Substitutions in a nanobody against a bacterial DUF1330 protein

The target is a bacterial DUF1330 domain-containing protein: MAFEMLIGIEVSDEQGYRQYREAMMPILKSYGGKFGYDFVVSEVLKSQTPEAINRVFTLIFPDEKTKEAFFTDAEYAKVKERHFKPSVSSVTRISEFTS

The starting nanobody, numbered sequentially rather than by an antibody scheme: QVQLQESGGGLVQTGGSLRLSCKASGRISSIADFAWSRQAPGKQREFVASILWSDGDTYYSGSVKGRFTVSRDNAKETVYLQMNDLKPEDSAVYYCAAEDPSDFFVTRNNYDYWGRGTQVTVSS

The predicted pose of the binder on its target:
Amino acid sequence: MAFEMLIGIEVSDEQGYRQYREAMMPILKSYGGKFGYDFVVSEVLKSQTPEAINRVFTLIFPDEKTKEAFFTDAEYAKVKERHFKPSVSSVTRISEFTS
Amino acid sequence: QVQLQESGGGLVQTGGSLRLSCKASGRISSIADFAWSRQAPGKQREFVASILWSDGDTYYSGSVKGRFTVSRDNAKETVYLQMNDLKPEDSAVYYCAAEDPSDFFVTRNNYDYWGRGTQVTVSS
């Protein structure tokens, strides 16, 4: 049973976010993770939360334990600090599920 | 479960220096990242600097790079911010902050733990 996260974010620096995706992808793959869907948002018609969302994606992991290992990985922590945090102004957890 | 306490703030003249300290207590071994943020009256809190706990890598905002240095002392469980060449626009309440590694939704101004802040005032 795969573990999947549906995430909305507000990208504030497109180039920096692109650098994040490039740097994080090999780390994600080493944990067996992948993106399922990845959308640029044209318009938010309704949201339960006040934060803006201009990108929506899913991240898929073999299980929840592997997801936790990825997010606590020391090299991912560096990528997050260098590229993600400067380029993303907010994160919205829309849903998590098993598939 | 983590408490952070800042000290070292005060009044200093333009061009001067101050060293801020942040003493951490509680479940410190579970902290991935320490950061300094600041907030001037009527402004949003802004990121200043951070240091990864694992290897000591440091990160700075553009407005302070080259003037400020973040460092740590693991034995004292303390993070420092050395502020040099201070300018009036550096005047703010400075906050120490920390990231729990299990919280993968942290952004630069939404850390899991925050101190109460220490005032820094730079006079012209």

All structures and outcomes here are model predictions, untested by experiment.

What do D33L in CDR1 and D57E in CDR2 do to the starting design? Prediction: binding is much stronger. Binder Asp33 pairs with target Lys85 but sits near the like-charged Glu81, against which leucine packs instead. The longer Glu57 reaches target Lys78 and Arg82 with salt bridges, and binder Arg108 gains bonds to Glu81. Less repulsion and better charge pairing may both contribute. This variant becomes the incumbent, the design to beat.

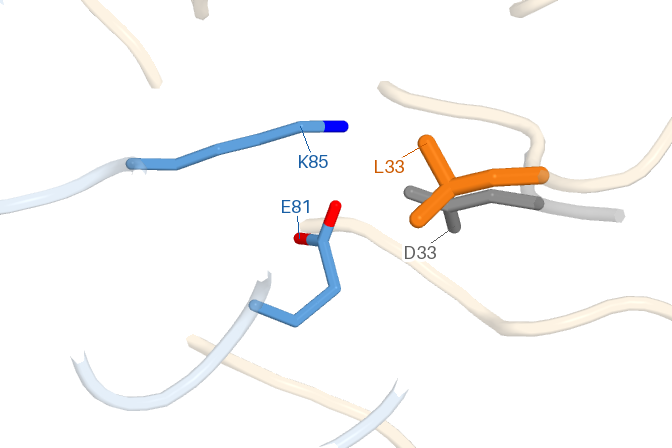
D33L beside target Glu81 and Lys85, with the old side chain gray, the new one orange and target residues blue. The close-ups each come from a single predicted structure, whose polar contacts are dashed; only those that persist from model to model count as bonds in the text.

What happens with T107Y and R108F in CDR3? Prediction: binding is far weaker, and the variant has no reliable pose. In the incumbent, Thr107 lies against target strand residues Ser89 to Val91, while Arg108 bonds to Glu81 and rests on Lys85 and Pro86. Added bulk or lost charge could be responsible.

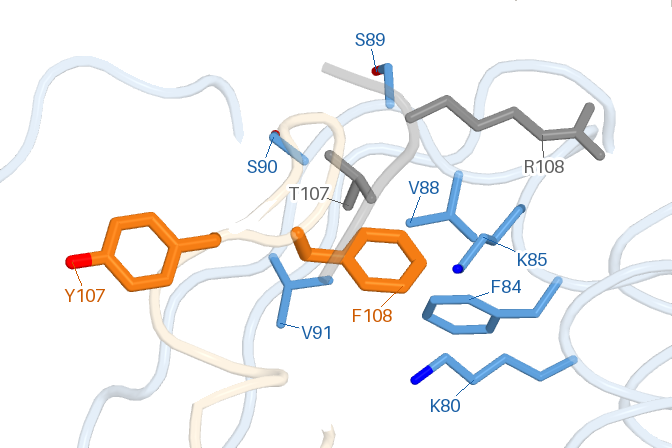
T107Y and R108F, overlaid on the earlier design's pose, near target Lys85 and Val88 to Val91.

How does F104Y, adding a hydroxyl in CDR3, fare? Prediction: binding is stronger, and Tyr104 is carried forward. Either ring packs against Lys67, Glu68 and Phe71 on a target helix, and a backbone hydrogen bond to Lys80 disappears. The hydroxyl may suit the charged surroundings, but no new contact explains the gain.

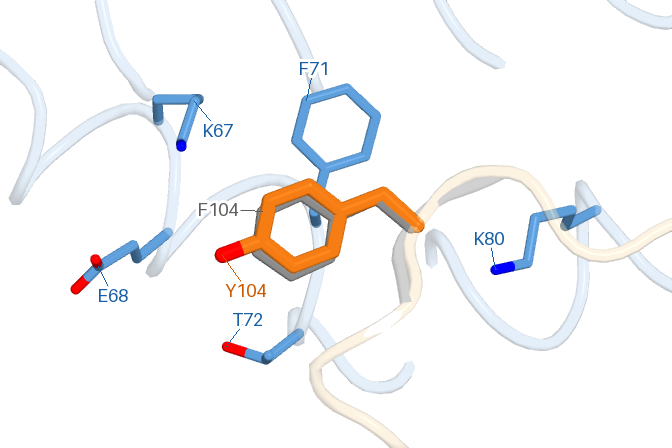
F104Y with target Lys67, Glu68, Phe71, Thr72 and Lys80.

Does A32L in CDR1 make a difference? Prediction: binding is essentially unchanged, so the incumbent stays. Alanine makes no stable contact, and leucine only grazes target Ala77. Binder Tyr104 regains the backbone bond to Lys80 while Arg108 loses one to Glu81, perhaps an even trade.

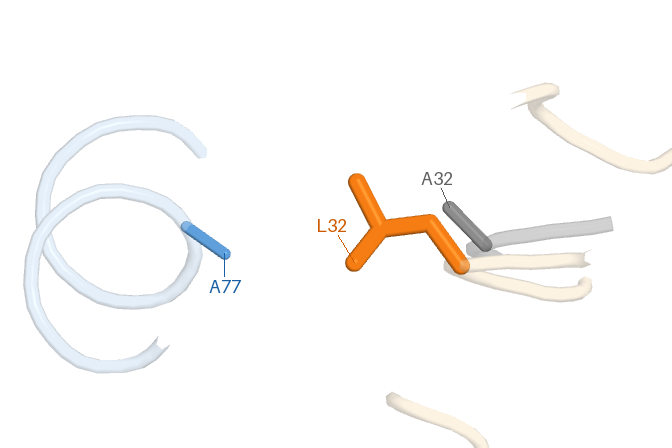
A32L beside target Ala77.

What about F105I in CDR3? Prediction: the variant binds more weakly. Binder Phe105 spans target Met5, Ile7, Phe71, Val91 and Arg93, a largely hydrophobic patch built mostly from strands. Isoleucine retains only Val91 and Arg93. Binder Tyr104 shifts onto Met5 and Ile7, apparently without making up for the missing ring.

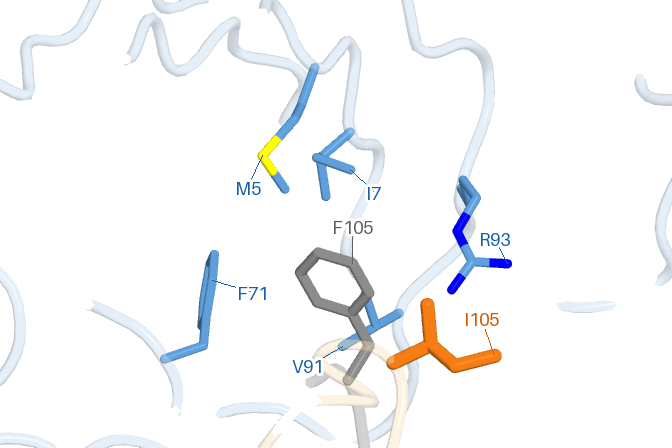
F105I with target Met5, Ile7, Phe71, Val91 and Arg93.

Where does Y59K in CDR2 lead? Prediction: to much weaker binding. The binder's tyrosine lies against target Glu81 and Arg82, which lysine scarcely reaches, and the salt bridge from binder Glu57 to target Lys78 also goes. A flat ring probably suits these long side chains better than a flexible positive charge near Arg82.

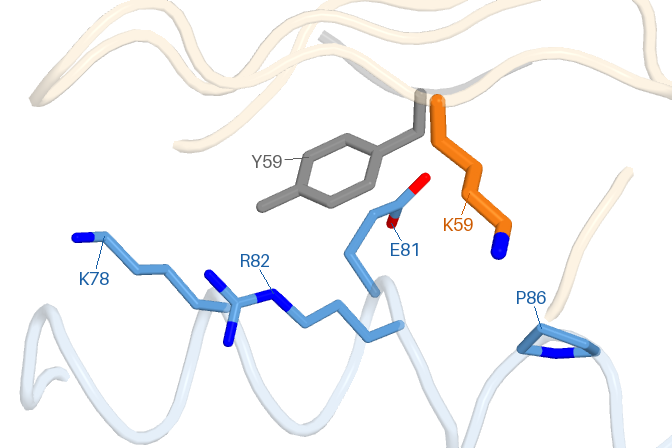
Y59K with target Lys78, Glu81, Arg82 and Pro86.

How do L52I in CDR2 and Y104F act together? Prediction: binding weakens sharply. Binder Leu52 packs on target Ala77 and Lys78, whereas isoleucine, branching nearer the backbone, only brushes them. Phe104 leaves target Lys67 and Glu68 for Ile7, and binder Phe105 loses Phe71. This variant cannot separate the two effects.

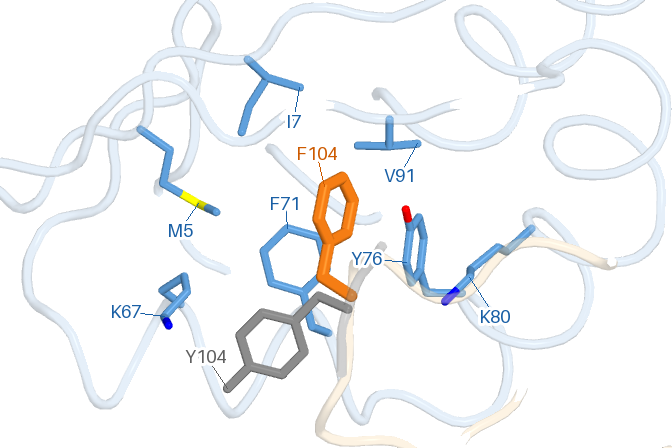
Y104F amid target residues including Ile7, Lys67, Phe71 and Lys80.

What if A32L is paired with L52F? Prediction: binding strengthens, giving a new incumbent. Binder Phe52 extends leucine's coverage of target Ala77 and Lys78 to Glu81, which binder Leu33 releases, and Leu32 now settles on Ala77. Since A32L alone is neutral, the broad ring probably drives the gain, perhaps with help from Leu32.

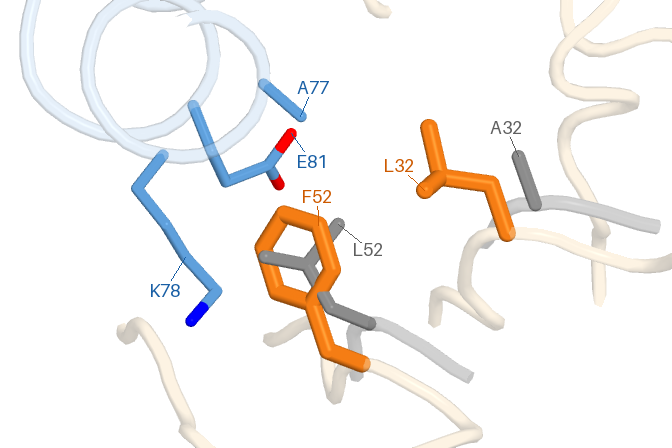
A32L and L52F with target Ala77, Lys78 and Glu81.

What comes of Y104F with R108H? Prediction: weaker binding. Phe104 turns from target Lys67 and Glu68 toward Ile7, Phe84 and Val91, while binder Phe105 loses Phe71. Histidine preserves arginine's packing on target Lys85 and Pro86, though it is shorter and mostly uncharged. The contacts do not clearly explain the loss.

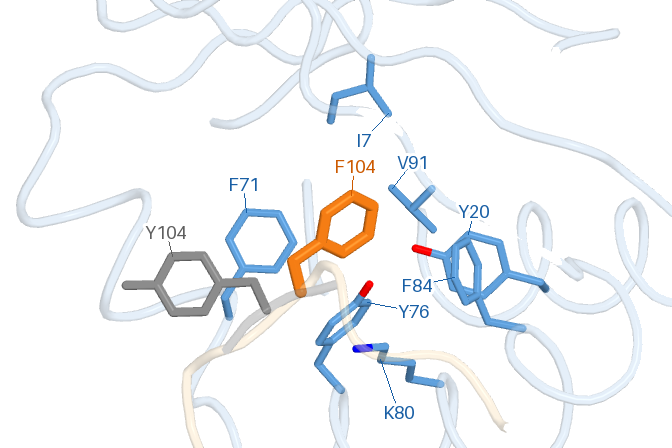
Y104F amid target residues including Ile7, Phe71, Phe84 and Val91.

How does the incumbent respond to F52D and F105W? Prediction: binding is far weaker. Trp105 keeps phenylalanine's partners and adds target Phe57, Leu59 and Phe84. Asp52, however, gives up the packing on target Ala77, Lys78 and Glu81 and brings a negative charge to that region. That plausibly outweighs any gain, though tryptophan is not tested alone.

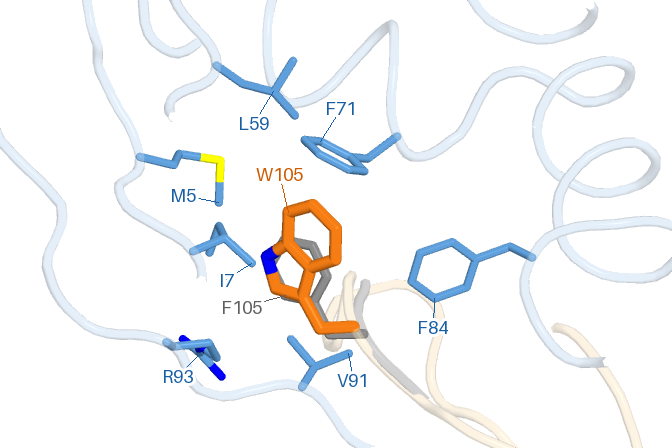
F105W with target residues including Met5, Ile7, Leu59, Phe71 and Phe84.

What follows from F52L and D55N, both in CDR2? Prediction: a large drop in binding strength. Leucine lacks the ring's contact with target Glu81, and binder Leu32 slips off Ala77. Neutral asparagine cannot reproduce the salt bridge from binder Asp55 to target Lys78. Both changes probably loosen the hold on this helix.

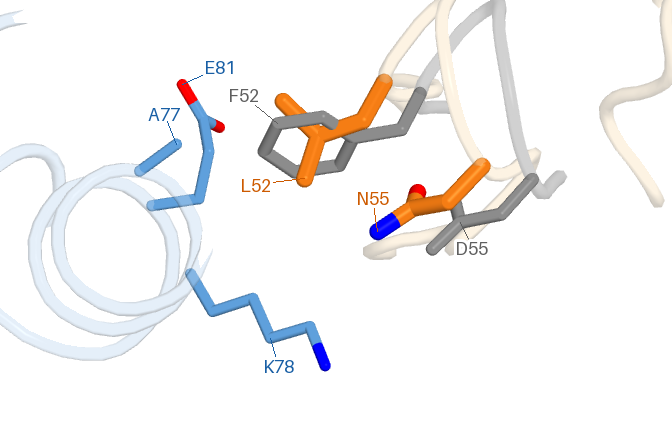
F52L and D55N with target Ala77, Lys78 and Glu81.

What is the effect of two smaller side chains, F105V and T107A? Prediction: binding is weaker. Val105 touches target Phe71, Phe84 and Val91 but no longer Met5, Ile7 or Arg93. Ala107 merely skims Ser89 and Ser90, where threonine packs. Either substitution may leave the strand surface underfilled.

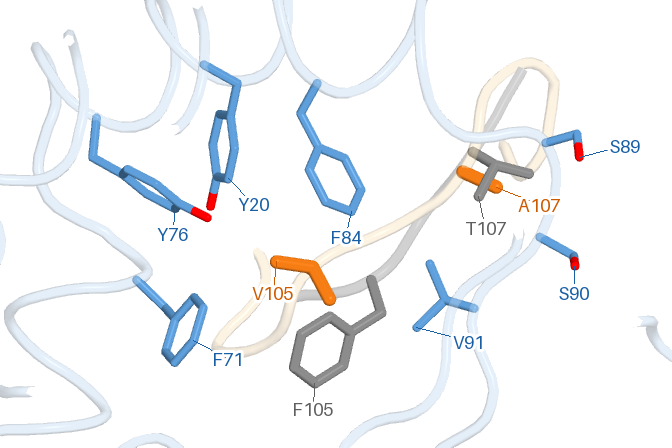
F105V and T107A with target residues including Phe71, Phe84 and Ser89 to Val91.

And F52I together with F105L? Prediction: this variant also binds more weakly. Ile52 loses target Ala77 and only grazes Lys78 and Glu81. Leu105 keeps Ile7, Phe71 and Val91 and adds Phe84, but drops Met5 and Arg93. Hydrophobicity alone seems unable to replace the reach of the two rings.

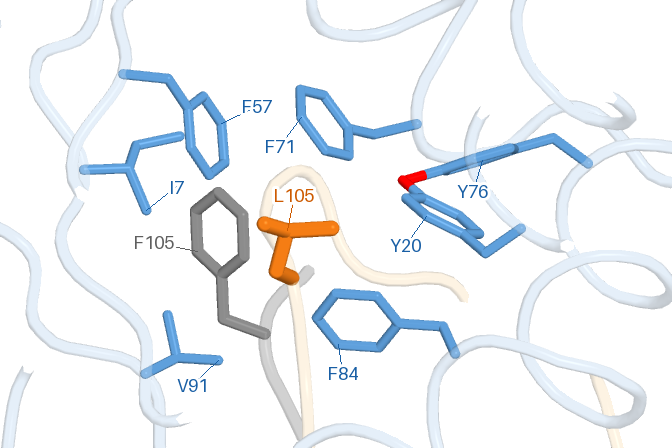
F105L with target residues including Ile7, Phe71, Phe84 and Val91.

How does Y104I compare? Prediction: binding stays about level, and the incumbent remains. Isoleucine keeps only target Phe71, giving up tyrosine's packing on Lys67 and Glu68 and the backbone bond to Lys80. Those contacts apparently count for little in this design.

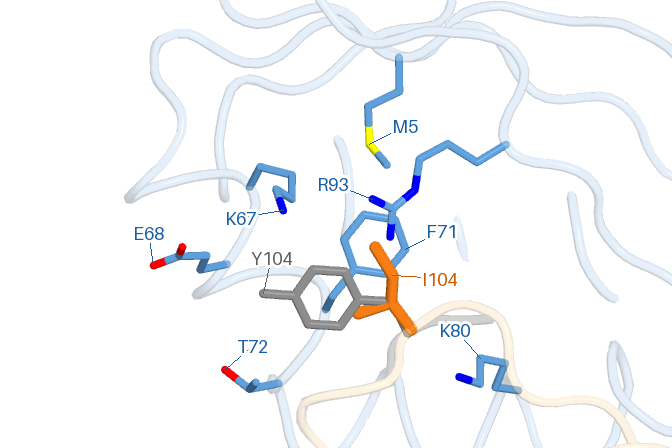
Y104I with target residues including Lys67, Glu68, Phe71 and Lys80.

What does V106T in CDR3 do? Prediction: it weakens binding. Valine lightly touches target Phe84 and Lys85, and the similarly shaped threonine only Lys85. Replacing a methyl with a hydroxyl may be unfavorable here, but such faint contacts explain little.

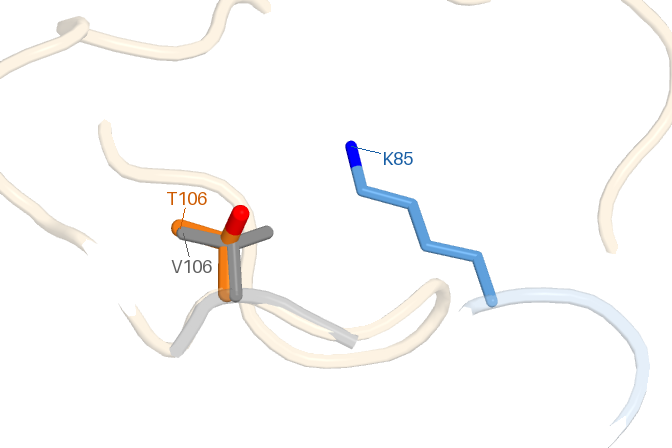
V106T beside target Lys85.

What about D55G combined with Y104F? Prediction: binding comes out weaker. Glycine removes the binder's salt bridge from position 55 to target Lys78, while Phe104 again exchanges Lys67 and Glu68 for Ile7, Phe84 and Val91. The missing charge is a plausible cause, as with D55N.

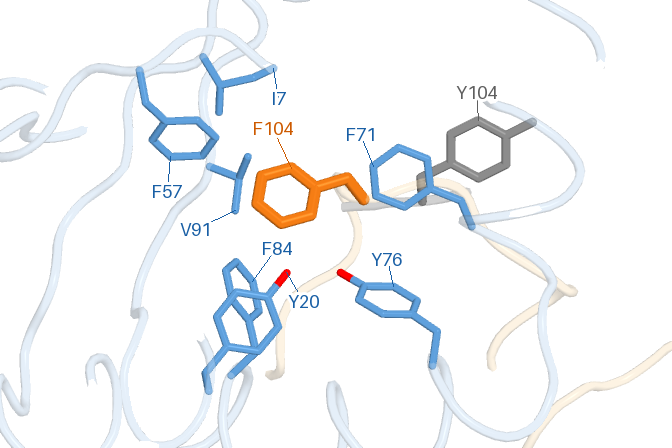
Y104F with target residues including Ile7, Phe71, Phe84 and Val91.

How do S50E in CDR2 and R108P fare? Prediction: binding is much weaker. Binder Ser50 hydrogen-bonds to target Glu81, whereas glutamate confronts it with a like charge, and binder Tyr59 loses its packing there. Pro108 keeps target Lys85 but not Pro86, and constrains the backbone. Repulsion and loop strain could both contribute.

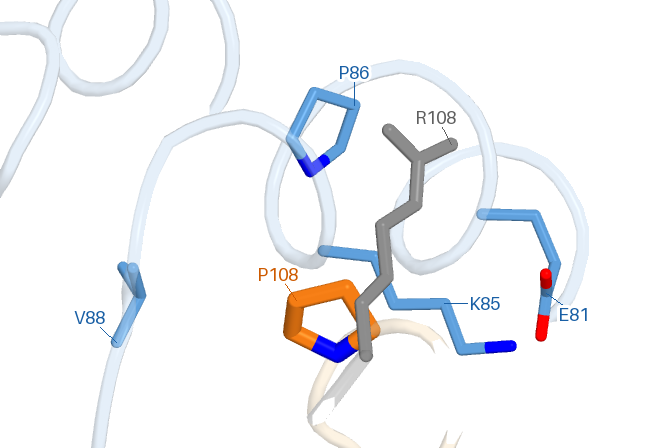
R108P with target Glu81, Lys85, Pro86 and Val88.

What does Y104F do on its own? Prediction: binding is stronger, and the substitution is kept. The ring leaves target Lys67, Glu68 and Phe71 for Met5, Ile7, Val91 and Arg93, retaining the backbone bond to Lys80. Without the hydroxyl, it may sit more comfortably on this hydrophobic surface. The result reverses the earlier preference for tyrosine, now with Leu32 and Phe52 present, so context seems to matter. It also points to R108H and D55G as the costly substitutions in their pairings with Y104F.

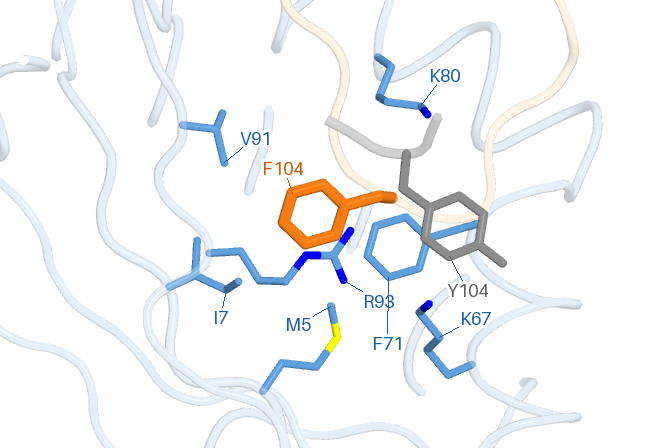
Y104F with target residues including Met5, Ile7, Lys80, Val91 and Arg93.

This variant is the best overall. It differs from the start by A32L, D33L, L52F and D57E, has a confidently modelled interface, and is predicted to bind much more strongly.

Its sequence is: QVQLQESGGGLVQTGGSLRLSCKASGRISSILLFAWSRQAPGKQREFVASIFWSDGETYYSGSVKGRFTVSRDNAKETVYLQMNDLKPEDSAVYYCAAEDPSDFFVTRNNYDYWGRGTQVTVSS

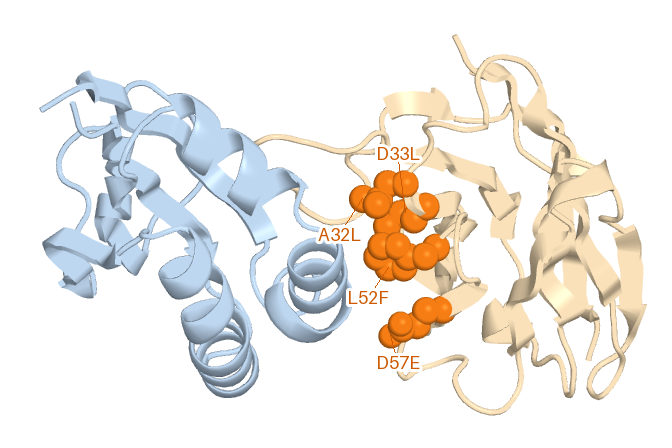
The final complex, target pale blue and binder pale orange, with side chains that differ from the start as orange spheres.

What, then, does this target want? Along its helix from Ala77 to Arg82, the predictions favor broad aromatic side chains at binder positions 52 and 59, with Leu32 alongside. They favor acids at 55 and 57 facing target Lys78 and Arg82. Around target Glu81 they favor Leu33, the small hydrogen-bonding Ser50 and the positive Arg108, and disfavor designs with an acid at 33, 50 or 52.

On the target's hydrophobic strand surface, the predictions favor phenylalanines at binder positions 104 and 105. In the final model, the first covers target Met5, Ile7, Val91 and Arg93, and the second extends to Phe57, Leu59, Phe71 and Phe84. Position 104 is the more forgiving, and its preference depends on the rest of the design. The predictions argue against smaller aliphatic side chains at 52 or 105, lysine at 59, threonine at 106, and removing the charge at 55 or 108. They also favor keeping Thr107, although several of these preferences rest only on paired substitutions.